# Fitting a minibinder to the strands of ApaG

An exposed stretch of β-sheet poses an awkward chemical problem: greasy and aromatic side chains lie among charged ones, and a binder must cover the former while accommodating the latter. Here the target is the Co2+/Mg2+ efflux protein ApaG from Gammaproteobacteria, and the binder has 86 residues. All structures and binding effects are computational predictions; nothing is measured experimentally.

Target sequence: MRTDYPIEIKVVVDYLLEESEPRDNYYVFDYHVFIYNNSDKDIKLLSRQWVITDGNGHKKEVKGSGVVGEQPCIKKEDMFKYTSTANFSTPVGSIYGQYTMQVMETGELFDAPILPFRLAVPGVLH

Starting binder sequence: MKYELLFAFKEGKDMSLLFHDKETGKVVYFELKEDEIEYVKKILEELGIPIKKAKNIRKKLEKEFERIPSEELDEVVESIKEQKKQ

Structure prediction before any mutation:
Amino acid sequence: MRTDYPIEIKVVVDYLLEESEPRDNYYVFDYHVFIYNNSDKDIKLLSRQWVITDGNGHKKEVKGSGVVGEQPCIKKEDMFKYTSTANFSTPVGSIYGQYTMQVMETGELFDAPILPFRLAVPGVLH
Amino acid sequence: MKYELLFAFKEGKDMSLLFHDKETGKVVYFELKEDEIEYVKKILEELGIPIKKAKNIRKKLEKEFERIPSEELDEVVESIKEQKKQ
């Protein structure tokens, strides 16, 4: 990763067995996103752009302002965490994309990438 | 490995490690005792794992996540070493 990208993002995925119904091809996951601001500037998360792919290779794009109903300001040396859900008609899927961020002091815009992460029912991955 | 390291934070004199518990699926944290900090810090540095400066992160961890028991230090360290052998 370039040293001029001050944002570090980690994603943790949980399969929600009790929310899922495999007999109806309905698989539900929580994903927890941790965003650490490694810069010396306060950063505002403005929007997200995601590409979601299911186990059959079908893709869709999701765009929206903010996350979980807000555009958080993530202060320097601080971490913002949020949780959201995804569901698929297949037992595996993947997501990648980016956030559009703004440097609070200058108004400068930049993209912070989310590298592809997999959502999978336990025991289906190799 | 039991624990997948997400972040290592140093907040003033304190050091906290945030993990994904691979057996339960939960996010958990380990707070290092004063006499454990230099030991673990050297391991992280030798493995090239960055230690993040932190403000108010320890309080957030304590509020939201379950703590790994202090007696599990060896399992925590083994998990970090196993993760980097990948």
């Amino acid at each position: 990763m370039r040293t001029d990208y001050p944002i570090e993002i980690k994603v943790v995925v949980d399969y929600l067995l009790e929310e899922s119904e495999p007999r109806d091809n309905y698989y539900v996951f929580d994903y927890h996103v941790f965003i650490y601001n490694n810069s010396d500037k306060d950063i505002k998360l403005l929007s997200r752009q995601w590409v979601i792919t299911d186990g059959n290779g079908h893709k869709k794009e999701v765009k929206g302002s903010g996350v979980v109903g807000e555009q958080p300001c993530i202060k320097k040396e601080d971490m913002f965490k949020y949780t959201s859900t995804a569901n698929f008609s297949t037992p595996v899927g993947s997501i990648y994309g980016q956030y559009t961020m703004q440097v609070m002091e200058t108004g400068e815009l930049f993209d912070a990438p989310i590298l592809p992460f997999r959502l999978a029912v336990p025991g289906v991955l190799h | 490995m039991k624990y997948e390291l997400l972040f290592a934070f140093k907040e003033g004199k304190d050091m906290s490690l945030l993990f994904h518990d691979k057996e339960t699926g939960k996010v958990v944290y380990f707070e290092l005792k004063e006499d454990e900090i230099e030991y673990v810090k050297k391991i992280l540095e030798e493995l090239g794992i960055p230690i993040k400066k932190a403000k108010n992160i320890r309080k957030k961890l304590e509020k939201e996540f379950e703590r790994i028991p202090s007696e599990e230090l060896d399992e925590v360290v083994e998990s970090i070493k196993e993760q980097k052998k990948q």

Every mutation is in the binder, and each mutant is built on and compared with the best design so far, the incumbent.

## L to A at position 18

Problem: L18, on the binder's second strand, rests against target F34. What is the predicted net effect on binding of shortening it?

Solution: No net effect, so the incumbent stays. A18 makes no lasting contact, but binder F7 now reaches target F34, which may compensate.

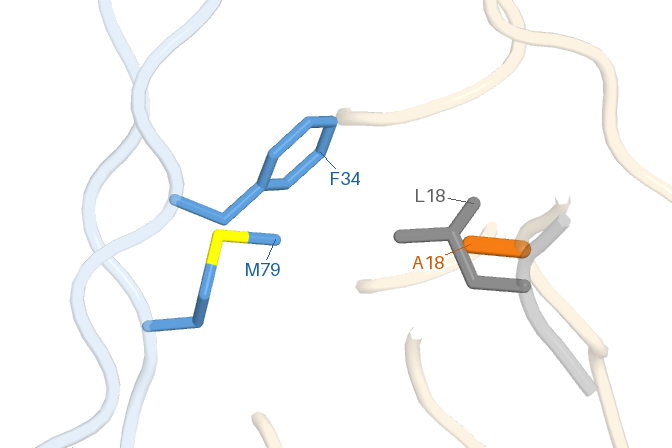
L to A at position 18 near target F34 and M79, with the old side chain gray, the new one orange and target residues blue, as in all close-ups. These views use one predicted model apiece and draw its polar contacts as dashes; only those that persist from model to model count as bonds in the text.

## L to A at position 6, G to D at 25, K to M at 55, K to W at 60

Problem: L6 hydrogen-bonds through its backbone to target K10 and touches V12 and F34, while G25 grazes target D14. K55 shares a backbone hydrogen bond with target E77, and K60 bonds to target D78 and M79. Is this mutant predicted to be the better binder?

Solution: No, it is predicted far worse, with no reliable binding pose. Lost hydrophobic bulk at 6 and lost charge at 60 are plausible causes, but neither is isolated.

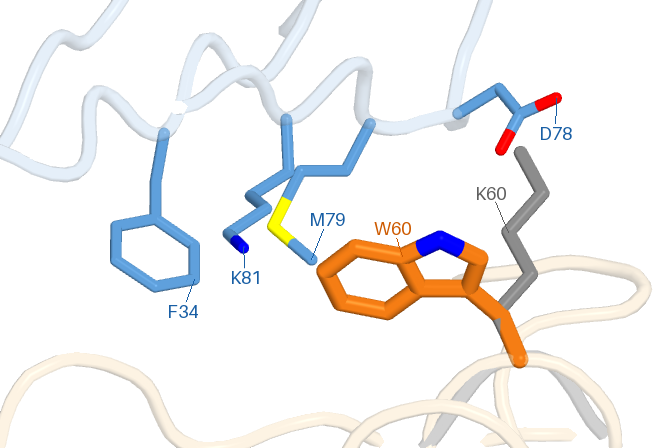
K to W at position 60, overlaid on the incumbent's pose, near target F34, D78, M79 and K81.

## F to R at position 30

Problem: F30, on the third strand, has no lasting target contact. Is it correct to say that arginine here outperforms the incumbent?

Solution: Incorrect; predicted performance is on par. R30 also stays clear of the target, which probably explains the tolerance.

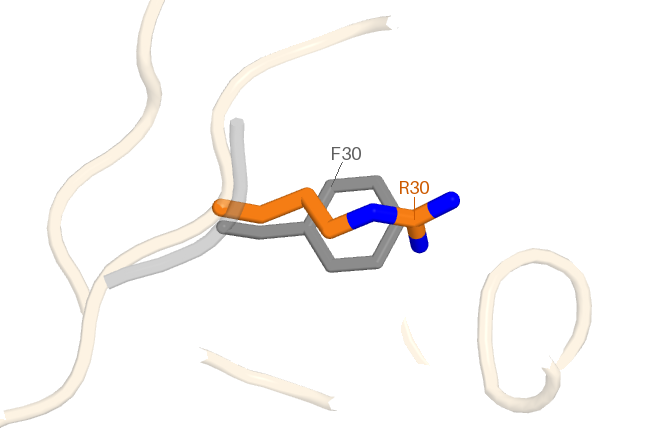
F to R at position 30, with no target residue near enough to draw.

## K to F at position 60

Problem: K60, on the second helix, forms a salt bridge with target D78 and a hydrogen bond to the M79 backbone. What does phenylalanine do to predicted binding?

Solution: It brings a net loss. F60 lies against target M79 and K81, but both polar bonds vanish, as do binder I57's contacts and binder E64's salt bridge. Nonpolar contact apparently cannot replace these interactions.

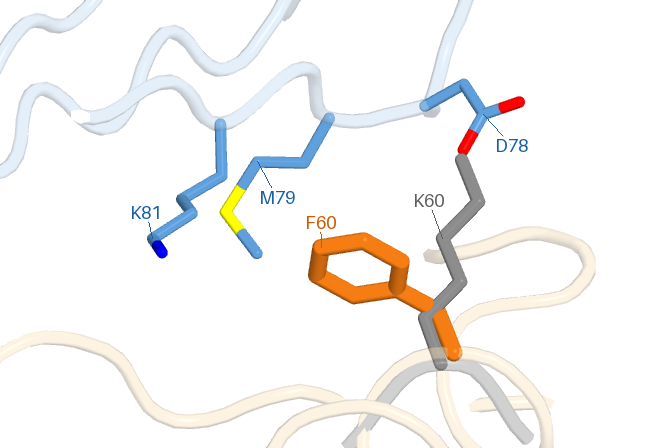
K to F at position 60 beside target D78, M79 and K81.

## E to R at position 64

Problem: E64, on the same helix, lies against target K81 and forms a salt bridge with it. Is the arginine mutant predicted to bind better?

Solution: No, far worse, and it finds no dependable pose. Reversing the charge probably turns attraction to target K81 into repulsion.

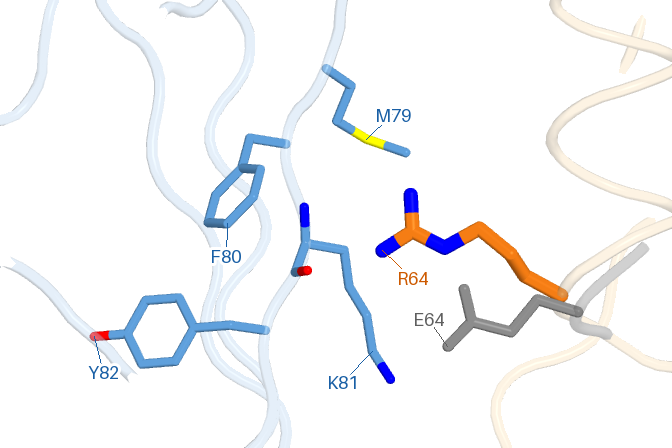
E to R at position 64, overlaid on the incumbent's pose, near target M79, F80, K81 and Y82.

## F to D at position 7, H to V at 20, I to Y at 57, K to D at 60

Problem: F7 covers target K10, Y36 and M79, and H20 touches target V12. I57 meets target Y36 and D78, and K60 pairs with that same aspartate. Does this mutant outperform the incumbent?

Solution: It is predicted to underperform badly, with no trustworthy pose. D7 would put charge on a greasy patch and D60 would face another acid, although the blame cannot be apportioned.

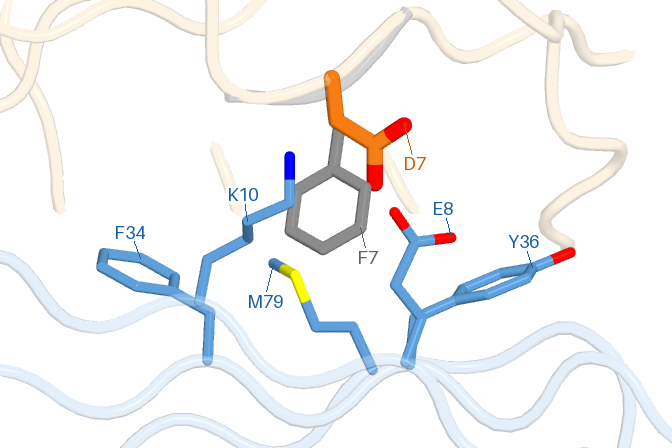
F to D at position 7, overlaid on the incumbent's pose, near target E8, K10, F34, Y36 and M79.

## L to I at position 6

Problem: L6, on the first strand, touches target V12 and F34 and makes a backbone hydrogen bond to K10. What is the predicted net effect of its isomer?

Solution: A net gain, and this mutant becomes the incumbent. I6 keeps those contacts and also packs against target K10, though binder I57 leaves target Y36 and binder F65 leaves target F34. β-branched side chains favor strand geometry, so isoleucine may steady this bonded stretch of backbone.

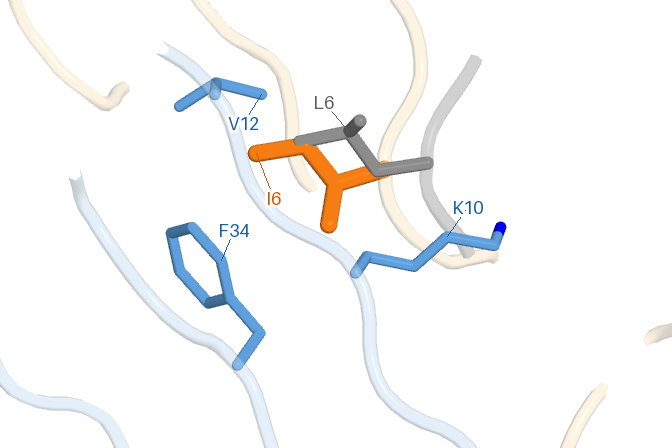
L to I at position 6 against target K10, V12 and F34.

## F to M at position 7

Problem: In the new incumbent, F7 spans target E8, K10, F34, Y36 and M79. Is methionine predicted to make the better binder?

Solution: No, it is predicted comparable, and F7 stays. M7 gives up target E8 and M79 but holds K10, F34 and Y36, suggesting that a flexible hydrophobic chain can stand in for the ring.

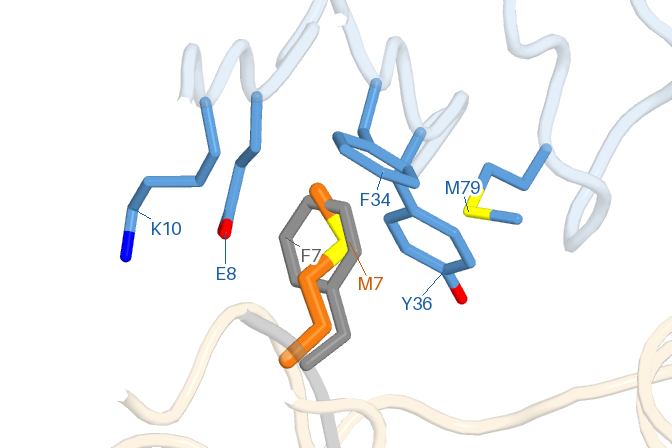
F to M at position 7 among target E8, K10, F34, Y36 and M79.

## A to Y at position 54

Problem: A54, in a loop, only brushes target E77. Is it correct that tyrosine here outperforms the incumbent?

Solution: Correct; it is predicted to bind better and is carried forward. Y54 settles against target D78 and M79. Covering that surface seems to outweigh the loss of binder I57's contact with target D78 and of the hydrogen bonds from binder K55 and K60 to the target backbone.

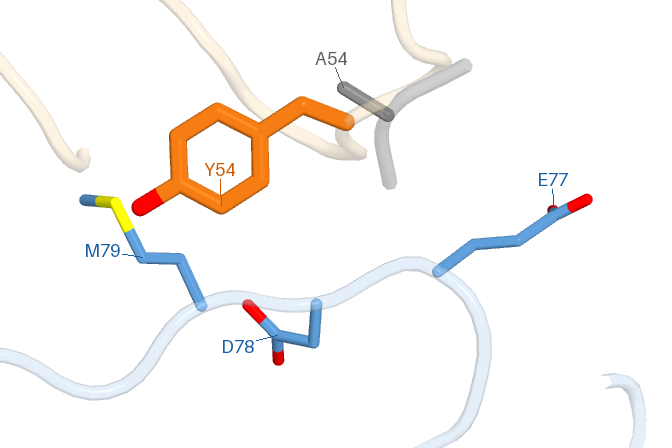
A to Y at position 54 beside target E77, D78 and M79.

## I to M at position 6, H to Y at 20, V to N at 27, K to D at 52

Problem: I6 sits on target K10, V12 and F34, and H20 now touches target V12 and hydrogen-bonds to D14. V27 meets target H32 and F34, while K52 touches target Y36 and forms a salt bridge with E8. What is the predicted net effect?

Solution: A large loss, with no credible pose. D52 may repel target E8 and N27 brings polarity to a hydrophobic contact, but any of these mutations could contribute.

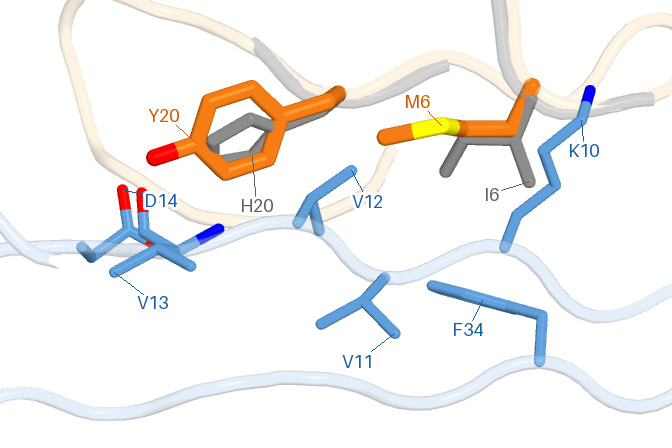
I to M at position 6 and H to Y at 20, overlaid on the incumbent's pose, near target K10, V12, D14 and F34.

## H to R at position 20

Problem: H20, on the second strand, packs against target V12 and D14 and hydrogen-bonds to the latter. Is arginine predicted to bind better?

Solution: No, far worse, and the complex cannot be placed with confidence. A positive charge beside an aspartate looks attractive, but the long chain may not fit where the compact ring does.

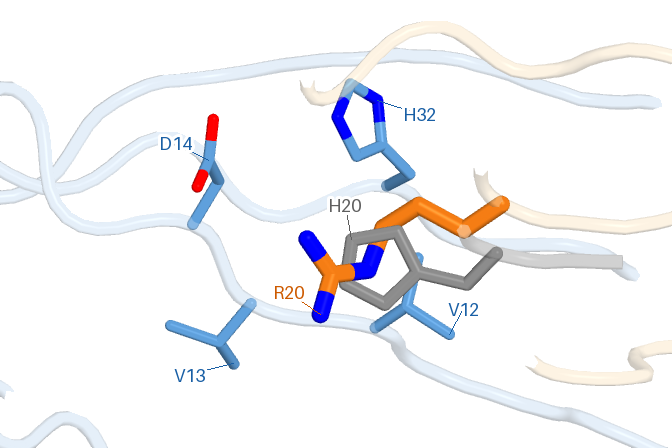
H to R at position 20, near target V12, V13, D14 and H32.

## F to L at position 30, D to N at 35, K to R at 52, K to P at 53

Problem: F30 and D35 make no lasting target contact. In the loop, K52 pairs with target E8 and touches Y36, while K53 touches target E77 and makes a backbone hydrogen bond to Y36. Does this mutant outperform the incumbent?

Solution: Yes, it is predicted to, and all four mutations are kept. R52 and P53 preserve the old contacts, L30 and N35 stay off the target, and binder F65 gains target F34 and M79. Proline may stiffen the loop, but no single mutation can be credited.

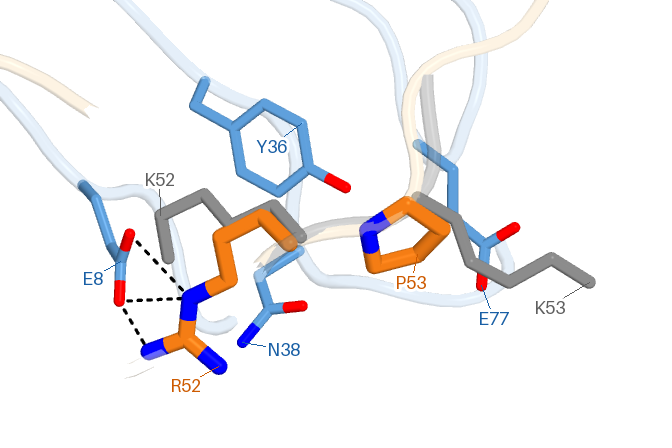
K to R at position 52 and K to P at 53 beside target E8, Y36, N38 and E77.

## H to K at position 20, P to K at 53, Y to A at 54, S to D at 79

Problem: H20 holds target V12 and D14, P53 meets target Y36 and E77, and Y54 covers target D78 and M79. Binder S79 has no lasting contact. What happens to predicted binding?

Solution: It suffers a large net loss. K53 gains a salt bridge to target E77, but K20 loses D14 and A54 merely skims the surface. Binder F9, L18 and F65 also leave target M79. The changes at 20 and 54 are likely culprits, though not separated here.

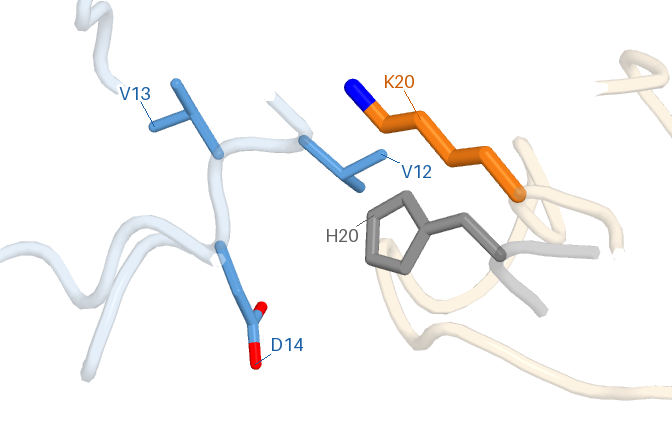
H to K at position 20 near target V12, V13 and D14.

## H to Y at position 20

Problem: H20 touches target V12 and hydrogen-bonds to D14. Is tyrosine alone predicted to make the better binder?

Solution: No, it is predicted far worse. Y20 keeps target V12 but trades D14 for a hydrogen bond to the V13 backbone, and binder F7 loses target F34. Together with the arginine result, this suggests that histidine's size and reach to D14 both matter.

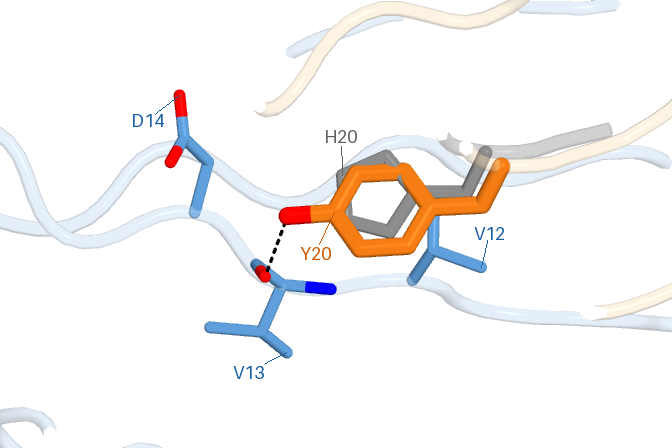
H to Y at position 20 near target V12, V13 and D14.

## I to V at position 6

Problem: I6 packs against target K10, V12 and F34. Is it correct that the smaller valine outperforms it?

Solution: Incorrect; predicted performance is on par, and I6 stays. V6 keeps the backbone hydrogen bond to target K10 but no longer reaches V12, and binder F65 loses target F34. The shared β-branch may matter more than the extra carbon.

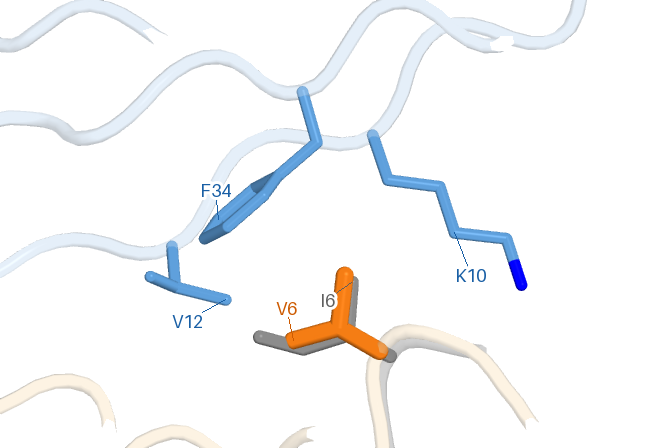
I to V at position 6 beside target K10, V12 and F34.

## S to D at position 79

Problem: Binder S79, on the third helix, makes no lasting target contact. What is the predicted net effect of aspartate alone?

Solution: None, and S79 is retained. D79 also stays off the target, so the earlier loss in a mutant containing it probably came from the accompanying mutations.

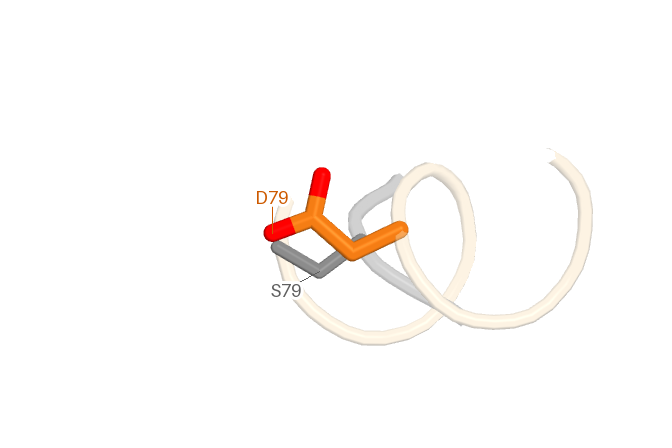
S to D at position 79, with no target residue close enough to show.

## V to I at position 77

Problem: Binder V77, also on the third helix, has no lasting contact either. Is isoleucine predicted to bind better?

Solution: No, the two are predicted comparable, and the incumbent stands. I77 remains outside the interface. Binder F7 loses target F34, at no evident cost.

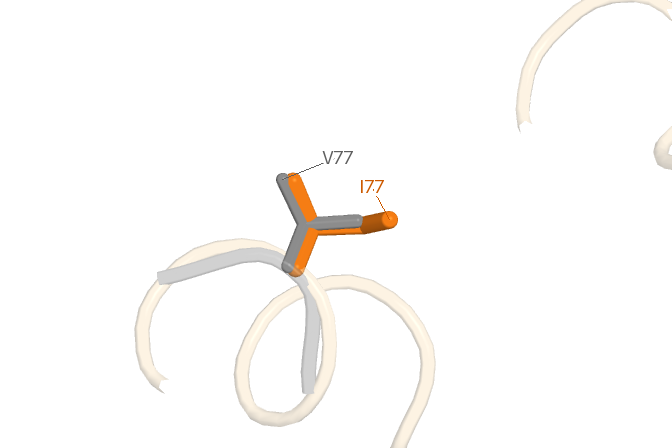
V to I at position 77, with no target residue within drawing range.

## I to F at position 6

Problem: I6 combines a backbone hydrogen bond to target K10 with packing on K10, V12 and F34. Does phenylalanine outperform it?

Solution: It is predicted to underperform by a wide margin. F6 touches the same residues but loses the hydrogen bond, while binder F7 leaves target E8 and F34 and binder F9 leaves target M79. The bulky ring probably pushes the strand out of place.

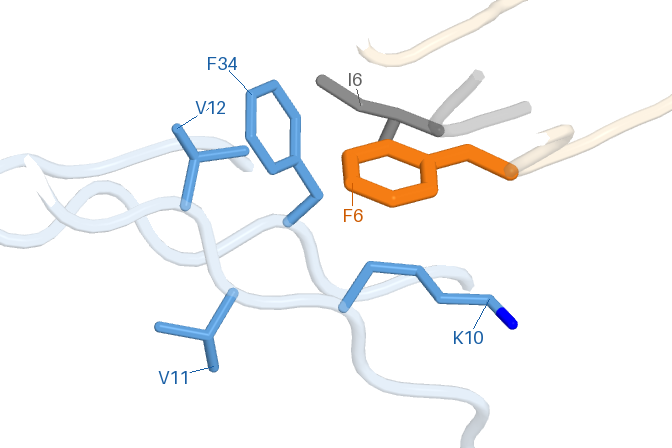
I to F at position 6 against target K10, V11, V12 and F34.

## The best design

The overall best carries L to I at position 6, F to L at 30, D to N at 35, K to R at 52, K to P at 53 and A to Y at 54. It is predicted to bind far better than the starting design, with a confidently modelled interface.

Final binder sequence: MKYELIFAFKEGKDMSLLFHDKETGKVVYLELKENEIEYVKKILEELGIPIRPYKNIRKKLEKEFERIPSEELDEVVESIKEQKKQ

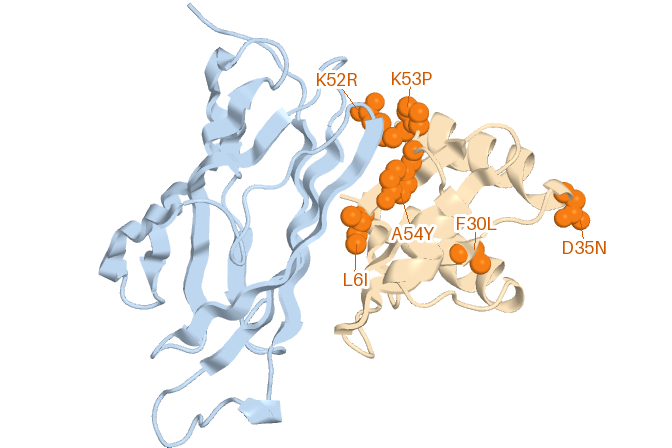
The whole final complex, with the target pale blue, the binder pale orange and side chains that differ from the start as orange spheres.

## What this target wants

The predictions favor hydrophobic cover over target F34, Y36 and M79, supplied by binder F7, F9, L18, V27, Y54 and F65. Methionine is tolerated at 7 and alanine at 18, while tyrosine beats alanine at 54. Position 6 does best with isoleucine or valine and an intact backbone hydrogen bond to target K10.

Around this patch, they favor histidine at 20 for target D14, lysine at 60 for target D78 and glutamate at 64, whose starting partner is target K81. The best design also pairs R52 with target E8 and bonds the P53 backbone to target Y36, though these are tested only in combination.

The changes to avoid, by these predictions, are phenylalanine at 6 or 60, arginine or tyrosine at 20, and a positive charge at 64. Single mutations away from the interface, at binder positions 30, 77 and 79, make little predicted difference.